Biochemist: The target is a cytoplasmic protein from a Porticoccaceae bacterium.

Target sequence: MIKIPIESLDRSIIFSIIEEFVLREGTDYGAYEVNFQSKIDEIYRKLESDEYSISYDESTESCTIIANVSLDKYCN

Starting binder: SPELIRLLEELAREIAEIVGEDFSKEAFLRLLRSQMRRVRKVPGDETARKIANAARKARSEARRSDTLRQRKIALAKLNVAIIAHLIILKNQ

Co-folded model of the target and the binder:
Amino acid sequence: MIKIPIESLDRSIIFSIIEEFVLREGTDYGAYEVNFQSKIDEIYRKLESDEYSISYDESTESCTIIANVSLDKYCN
Amino acid sequence: SPELIRLLEELAREIAEIVGEDFSKEAFLRLLRSQMRRVRKVPGDETARKIANAARKARSEARRSDTLRQRKIALAKLNVAIIAHLIILKNQ
Repeated sequence: MIKIPIESLDRSIIFSIIEEFVLREGTDYGAYEVNFQSKIDEIYRKLESDEYSISYDESTESCTIIANVSLDKYCN
Repeated sequence: SPELIRLLEELAREIAEIVGEDFSKEAFLRLLRSQMRRVRKVPGDETARKIANAARKARSEARRSDTLRQRKIALAKLNVAIIAHLIILKNQ
């Protein structure tokens, strides 16, 4: 997995990646848009604090958001 | 590689036609040129092929998408893939 520096991405790109991740994780956001936006904001803060990373898996050719403790496990 | 740059510019034009008025082709190409200059390596055939494959996936996903949000997500994933492959090239 390759860690993507968030400073290399425009903010709109980062939000699109977060949005896809939240939708993919399969939570029930239909009637509660406030909860959806609140989750996006939470993940964005974790990216800023380097608690989470945007990562790219070359073998699957896909990107995701992963906690940095889990990313260290994959790189080791 | 002048050939890779031409490919990316052509694909940026095609993606702009799909995504529409919220897509800034010039900003996208400027970011790509900046990242390629930082690498200071000419992408070889393997890197170019991987970027072209990512671009084809993103275009196909955007064309099948019914919403601007889904098209923006497809473009965002392409941006990540390009940067990832340039990081891999830089580390070689």

Structural biologist: Every structure and binding outcome here is a computational prediction, not an experimental measurement.

Biochemist: The first trial puts Arg13Glu + Ile87Glu + Ile88Arg into the binder. What happens?

Structural biologist: Both isoleucines lie against target Ile2, and Ile88 also meets target Glu58; binder Arg13 has no lasting contact. Predicted affinity is higher, so this becomes the parent for subsequent substitutions. Glu87 and Arg88 still touch Ile2, and Arg88 takes over a salt bridge to Glu58 from binder Lys50. A positive charge beside that carboxylate plausibly helps, though no substitution is isolated.

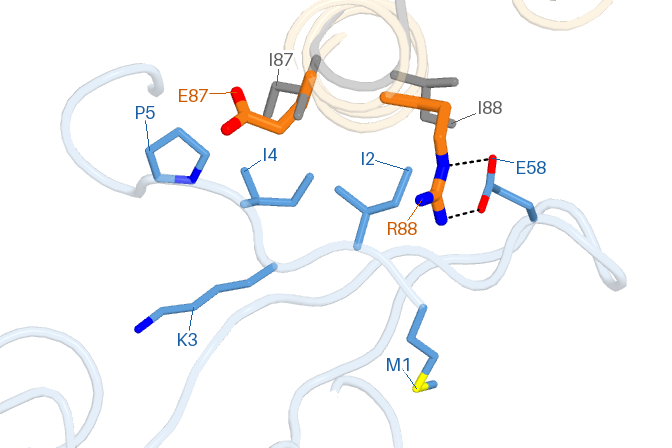
Ile87Glu + Ile88Arg near target Ile2 and Glu58, with old side chains gray, new ones orange and target residues blue. The close-ups each come from a single predicted structure, whose polar contacts are dashed; the text follows the consensus of the predictions, so the two can differ.

Biochemist: What about Arg69Lys + Ile83Ala + Ala84Asp + His85Lys?

Structural biologist: Arg69 pairs with target Glu19, and Ile83 covers target Ile4, Pro5, Ser8 and Leu9. Ala84 and His85 meet target Tyr56, with Ala84 also touching Ile2. The variant scores far below the parent, and no reliable complex emerges. Removing hydrophobic surface while burying a carboxylate could explain that.

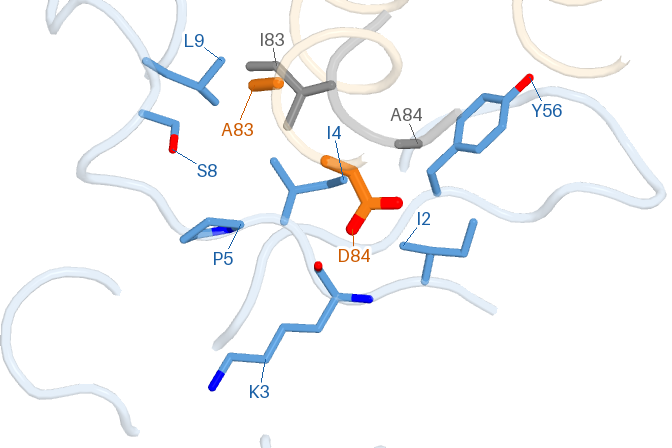
Ile83Ala + Ala84Asp beside target Ile4, Leu9 and Tyr56.

Biochemist: And Lys72Asn + Ala76Phe + Ala84Val + Arg88Tyr?

Structural biologist: Lys72 grazes target Ser16, Ala76 rests on target Ile13 and Ile17, and Ala84 and Arg88 share target Ile2. This is predicted to impair binding severely. The binder cannot be placed with confidence, perhaps because both alanines occupy spaces too tight for larger groups.

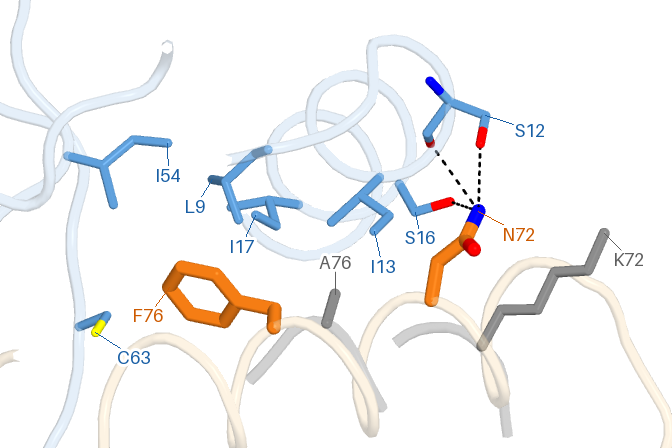
Lys72Asn + Ala76Phe beside target Ile13, Ser16 and Ile17.

Biochemist: How does Ala62Met + Asn79Ser + Glu87Ile + Arg88Lys fare?

Structural biologist: Ala62 has no stable partner, Asn79 touches target Ile13, and Glu87 and Arg88 meet target Ile2. Predicted affinity is essentially unchanged, and the parent stays. Ser79 only brushes Ile13, Ile87 keeps Ile2, and Lys88 bridges to target Glu58, suggesting that either positive residue can serve there.

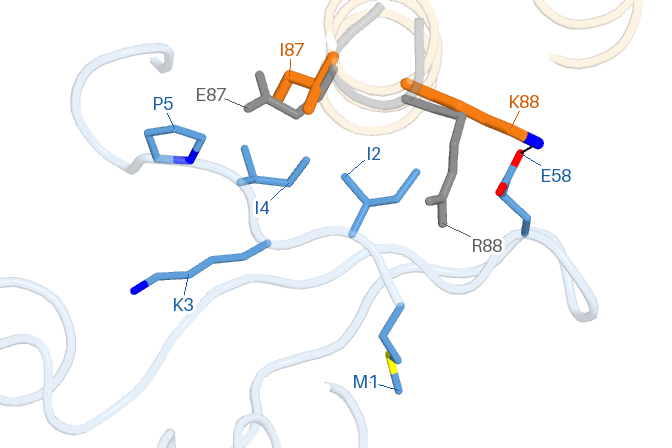
Glu87Ile + Arg88Lys near target Ile2 and Glu58.

Biochemist: What comes of Arg38Gln + Ile73Trp + Ala76Gly + Ala84Val?

Structural biologist: Arg38 skims target Pro5 and Ser8, Ile73 meets target Ser16 and Glu20, and the alanines sit against their hydrophobic partners. Predicted affinity is much lower. Trp73 reaches target Ile17, Arg24 and Cys63, but Gly76 hardly touches target Ile13, and binder Val80 loses target Ile17 and Ile54. The helix may sit less snugly despite the added contacts.

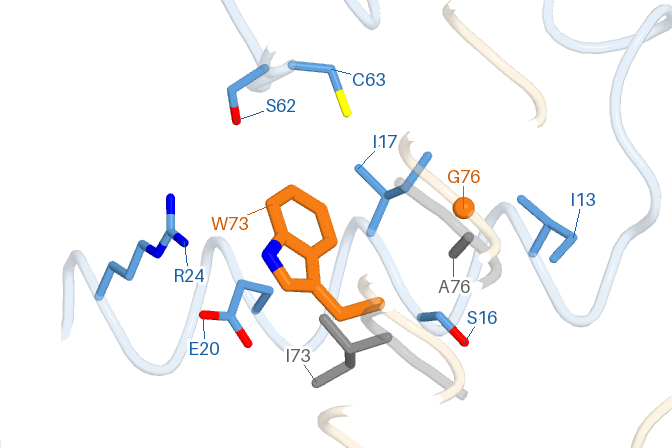
Ile73Trp + Ala76Gly with target Ile13, Ile17, Glu20 and Arg24.

Biochemist: Next is Arg56Val + Ile83Arg + Glu87Ile + Arg88Ile.

Structural biologist: Arg56 makes no steady contact, Ile83 covers the patch around target Leu9, Glu87 touches target Ile2, and Arg88 pairs with target Glu58. The set scores below the parent. Arg83 hydrogen-bonds to target Ser8 but leaves Leu9, binder Val80 loses target Ile4 and Leu9, and the Glu58 bridge reverts to binder Lys50. Poorer hydrophobic packing is a likely contributor.

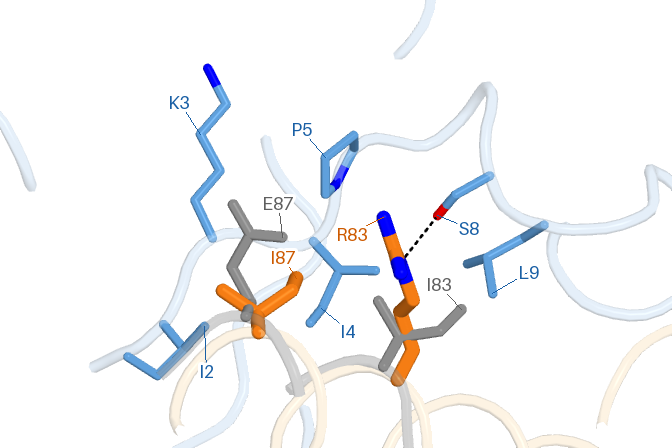
Ile83Arg + Glu87Ile near target Ile2, Ile4, Ser8 and Leu9.

Biochemist: What about Lys72Phe + Ala76Met + Ala84Tyr + Arg88Asn?

Structural biologist: In order, the old residues lie by target Ser16, Ile13, Tyr56 and Glu58. The substitutions are expected to reduce affinity sharply, and they yield no dependable binding arrangement. Crowding at both alanine sites is plausible, and asparagine cannot form a salt bridge.

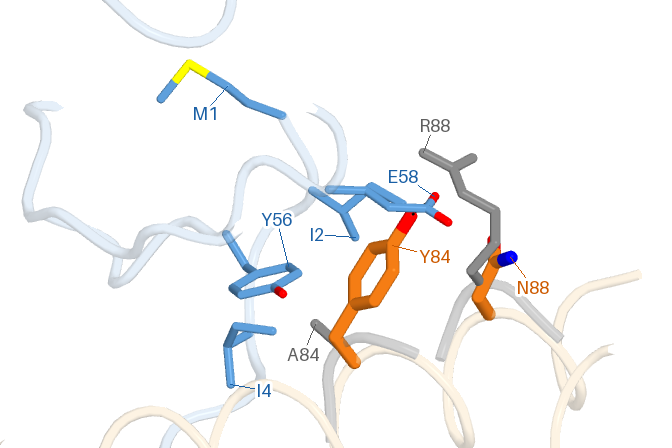
Ala84Tyr + Arg88Asn beside target Ile2, Tyr56 and Glu58.

Biochemist: And Ala84Ile alone?

Structural biologist: The alanine's methyl group nestles against target Ile2 and Tyr56. Predicted affinity is far lower, with no trustworthy complex. This isolates position 84: isoleucine is hydrophobic too, so its size and branching are the probable trouble.

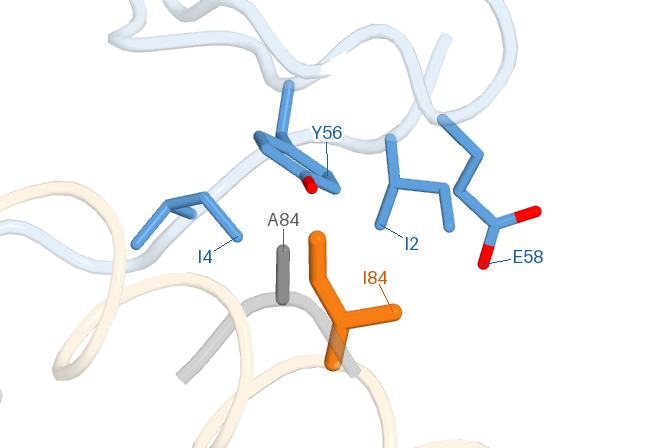
Ala84Ile with target Ile2, Ile4 and Tyr56.

Biochemist: How about Arg38Tyr + Arg69Glu + Glu87Gln + Arg88Met?

Structural biologist: Arg38 grazes target Pro5 and Ser8, Glu87 meets target Ile2, and Arg69 and Arg88 pair with target Glu19 and Glu58. This is predicted to impair binding. Glu69 now puts a negative charge beside Glu19, and Met88 touches Glu58 without offering a countercharge. Less favorable electrostatics probably contribute.

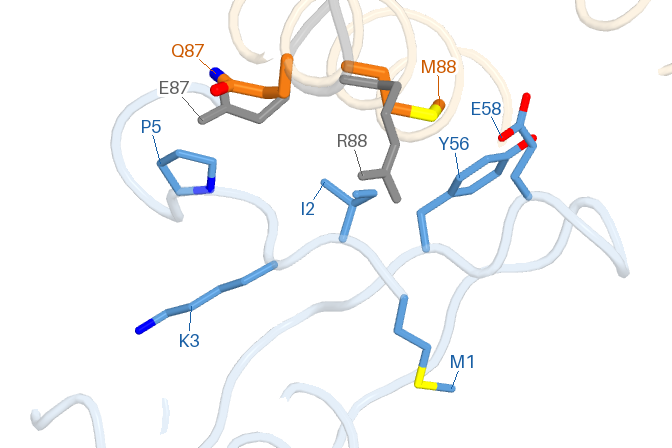
Glu87Gln + Arg88Met near target Ile2, Pro5 and Glu58.

Biochemist: What does Arg38Tyr + Ala76Arg + Ile83Arg do?

Structural biologist: Arg38 is peripheral, while Ala76 contacts target Ile13 and Ile17, and Ile83 covers target Ile4 and Leu9. The variant scores far below the parent. Arg76 gains a salt bridge to target Glu20, and Arg83 a hydrogen bond to the backbone of target Ser8, yet binder Val80 again loses Ile4 and Leu9. New polar bonds apparently cannot pay for forcing long, charged groups onto hydrophobic patches.

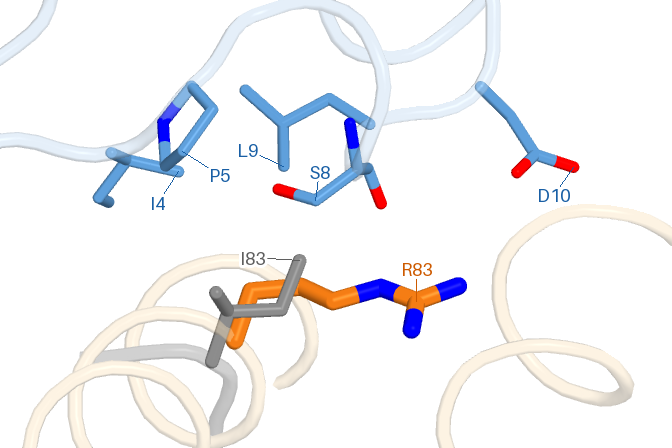
Ile83Arg beside target Ile4, Ser8 and Leu9.

Biochemist: And Val80Tyr + Ala81Gly + Ile83Gly + Ala84Arg?

Structural biologist: Val80 sits among target Ile4, Leu9, Ile17, Ile54, Tyr56 and Cys63. Ala81 and Ala84 also touch Tyr56, and Ile83 shares Ile4 and Leu9. Predicted affinity is drastically lower, and the binder's placement is uncertain. Tyrosine and arginine may overfill the site, while glycines remove packing and tend to destabilize helices.

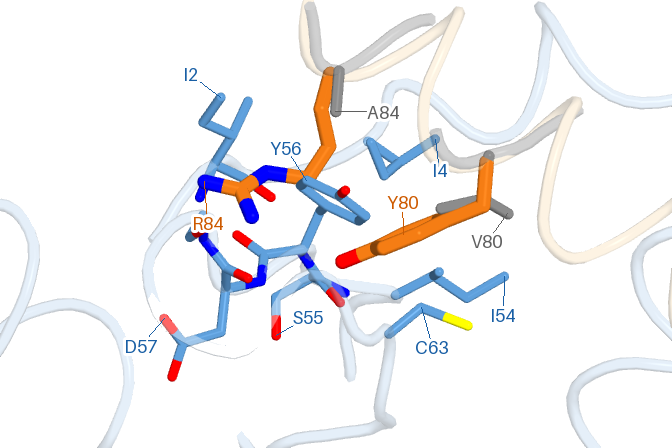
Val80Tyr + Ala84Arg, with the variant overlaid on the parent's pose, near target Ile4, Ile54, Tyr56 and Cys63.

Biochemist: What happens with Lys77His?

Structural biologist: Lys77 lies against target Glu20 without forming a salt bridge. The substitution is predicted to improve binding and is carried forward in the new parent. His77 hydrogen-bonds to Glu20, although binder Val80 loses target Ile17 and Ile54. The shorter, stiffer side chain may position its donor better than flexible lysine does.

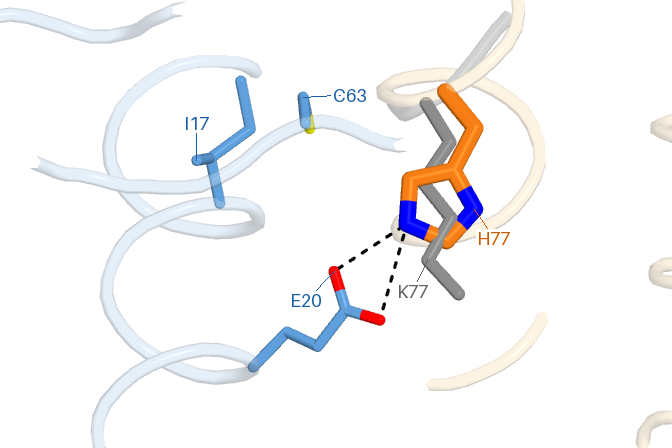
Lys77His with target Ile17, Glu20 and Cys63.

Biochemist: How does Arg38Lys + Lys57Arg + Ala76Met compare?

Structural biologist: Arg38 skims target Pro5 and Ser8, Lys57 hydrogen-bonds to the backbone of target Glu61, and Ala76 meets target Ile13 and Ile17. The combination is expected to reduce affinity greatly. Arg57 forms a salt bridge with Glu61, but Met76 extends to target Ser16 and Glu20, and binder His77 loses its hydrogen bond. Methionine may be crowding its neighbor.

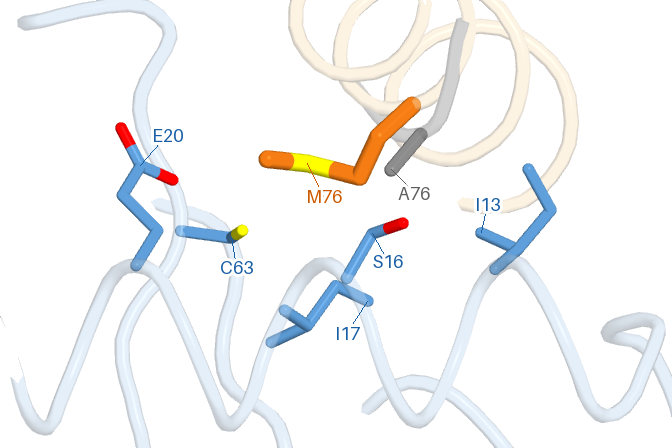
Ala76Met beside target Ile13, Ser16, Ile17 and Glu20.

Biochemist: What about Phe28Tyr?

Structural biologist: Phe28, in the binder's second helix, has no persistent target contact. The variant scores below the parent. Tyr28 has none either; elsewhere, binder Gln35 loses a hydrogen bond to target Ser8, and target Pro5 trades binder Ile83 for Glu87. The effect may be indirect, as the contacts offer no clear explanation.

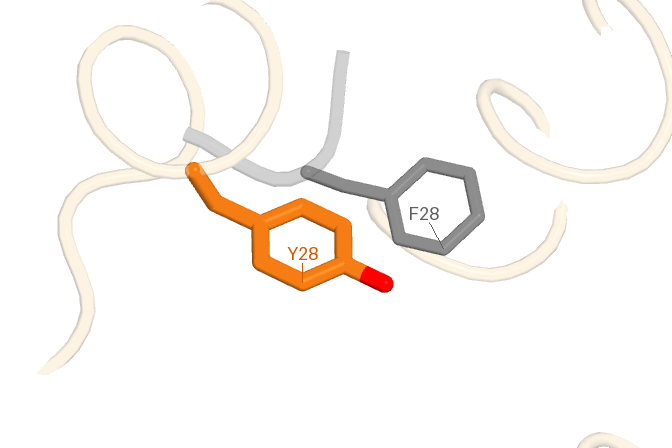
Phe28Tyr, with the old binder overlaid on the new pose and no target residue close enough to draw.

Biochemist: And Leu31Ala + Ala76Glu + Arg88Lys?

Structural biologist: Leu31 brushes target Ser8, Ala76 rests on target Ile13 and Ile17, and Arg88 meets target Ile2 and Glu58. Predicted affinity is much lower. Lys88 preserves those contacts, whereas Glu76 gives up Ile17 and hydrogen-bonds to target Ser16. A carboxylate in that snug hydrophobic spot is the leading suspect.

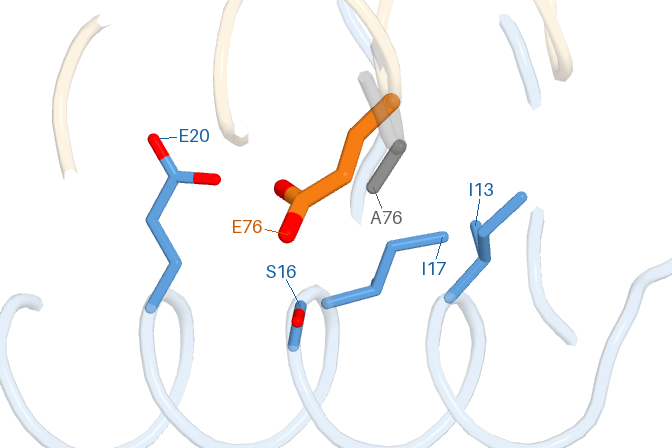
Ala76Glu near target Ile13, Ser16 and Ile17.

Biochemist: What comes of Glu9Tyr + Lys50Arg + Ile83Gln + Glu87Ile?

Structural biologist: Glu9 and Lys50 have no steady target partners in this parent. Ile83 covers target Ile4, Pro5, Ser8 and Leu9, and Glu87 touches target Ile2. The set is expected to enhance affinity and is kept. Arg50 bridges to target Glu61, Gln83 retains only Leu9, and Ile87 spans Ile2 and Ile4. Tyr9 makes no stable contact, but binder Ala16 now meets target Asp10, and binder Val19 meets target Ser12 and Ile13. These gains may outweigh the packing lost at 83, though no single substitution can take the credit.

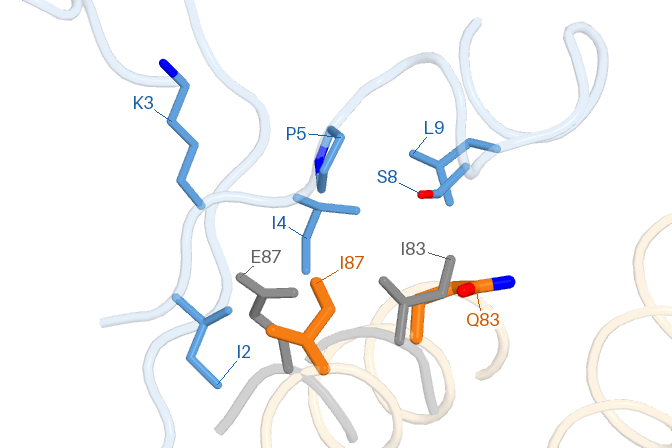
Ile83Gln + Glu87Ile beside target Ile2, Ile4 and Leu9.

Biochemist: Which design is best overall?

Structural biologist: That one, with predicted affinity far higher than the starting binder's. It carries Glu9Tyr + Arg13Glu + Lys50Arg + Lys77His + Ile83Gln + Ile88Arg, while position 87 is back to isoleucine.

Final binder: SPELIRLLYELAEEIAEIVGEDFSKEAFLRLLRSQMRRVRKVPGDETARRIANAARKARSEARRSDTLRQRKIALAHLNVAIQAHLIRLKNQ

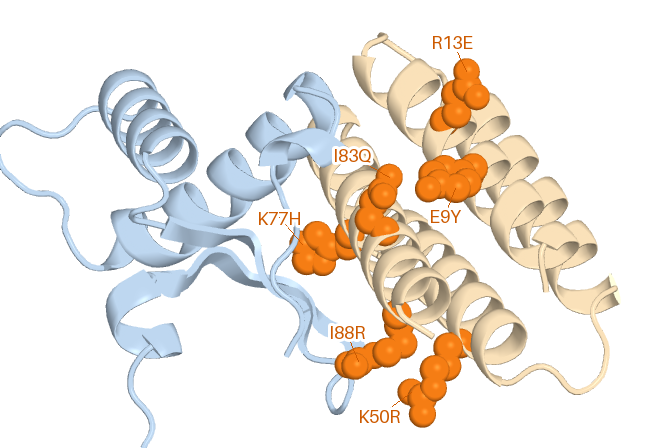
The final complex, with the target pale blue, the binder pale orange and side chains that differ from the start as orange spheres.

Biochemist: So what does this target want from a binder?

Structural biologist: The predictions favor a closely seated fourth helix. Binder Val80 occupies the hydrophobic center, flanked by alanine at 76 against target Ile13 and Ile17, and alanines at 81 and 84 against target Tyr56. Every variant replacing Ala76 or Ala84 scores far below its parent, although only 84 is tested alone.

Around that core, they favor partners for the target's glutamates: histidine at binder 77 for Glu20, arginine at 69 for Glu19, arginine or lysine at 88 for Glu58, and positive side chains at 50 and 57 for Glu61. Only the histidine's benefit is isolated. Binder position 87 accommodates isoleucine or glutamate, and 83 isoleucine or glutamine, while both variants with arginine at 83 score lower.

They argue against bulk or charge at 76, 80 and 84, glycine in the contact helix, and a negative charge facing target Glu19. An extra salt bridge or hydrogen bond seems a poor trade when the side chain making it crowds the core.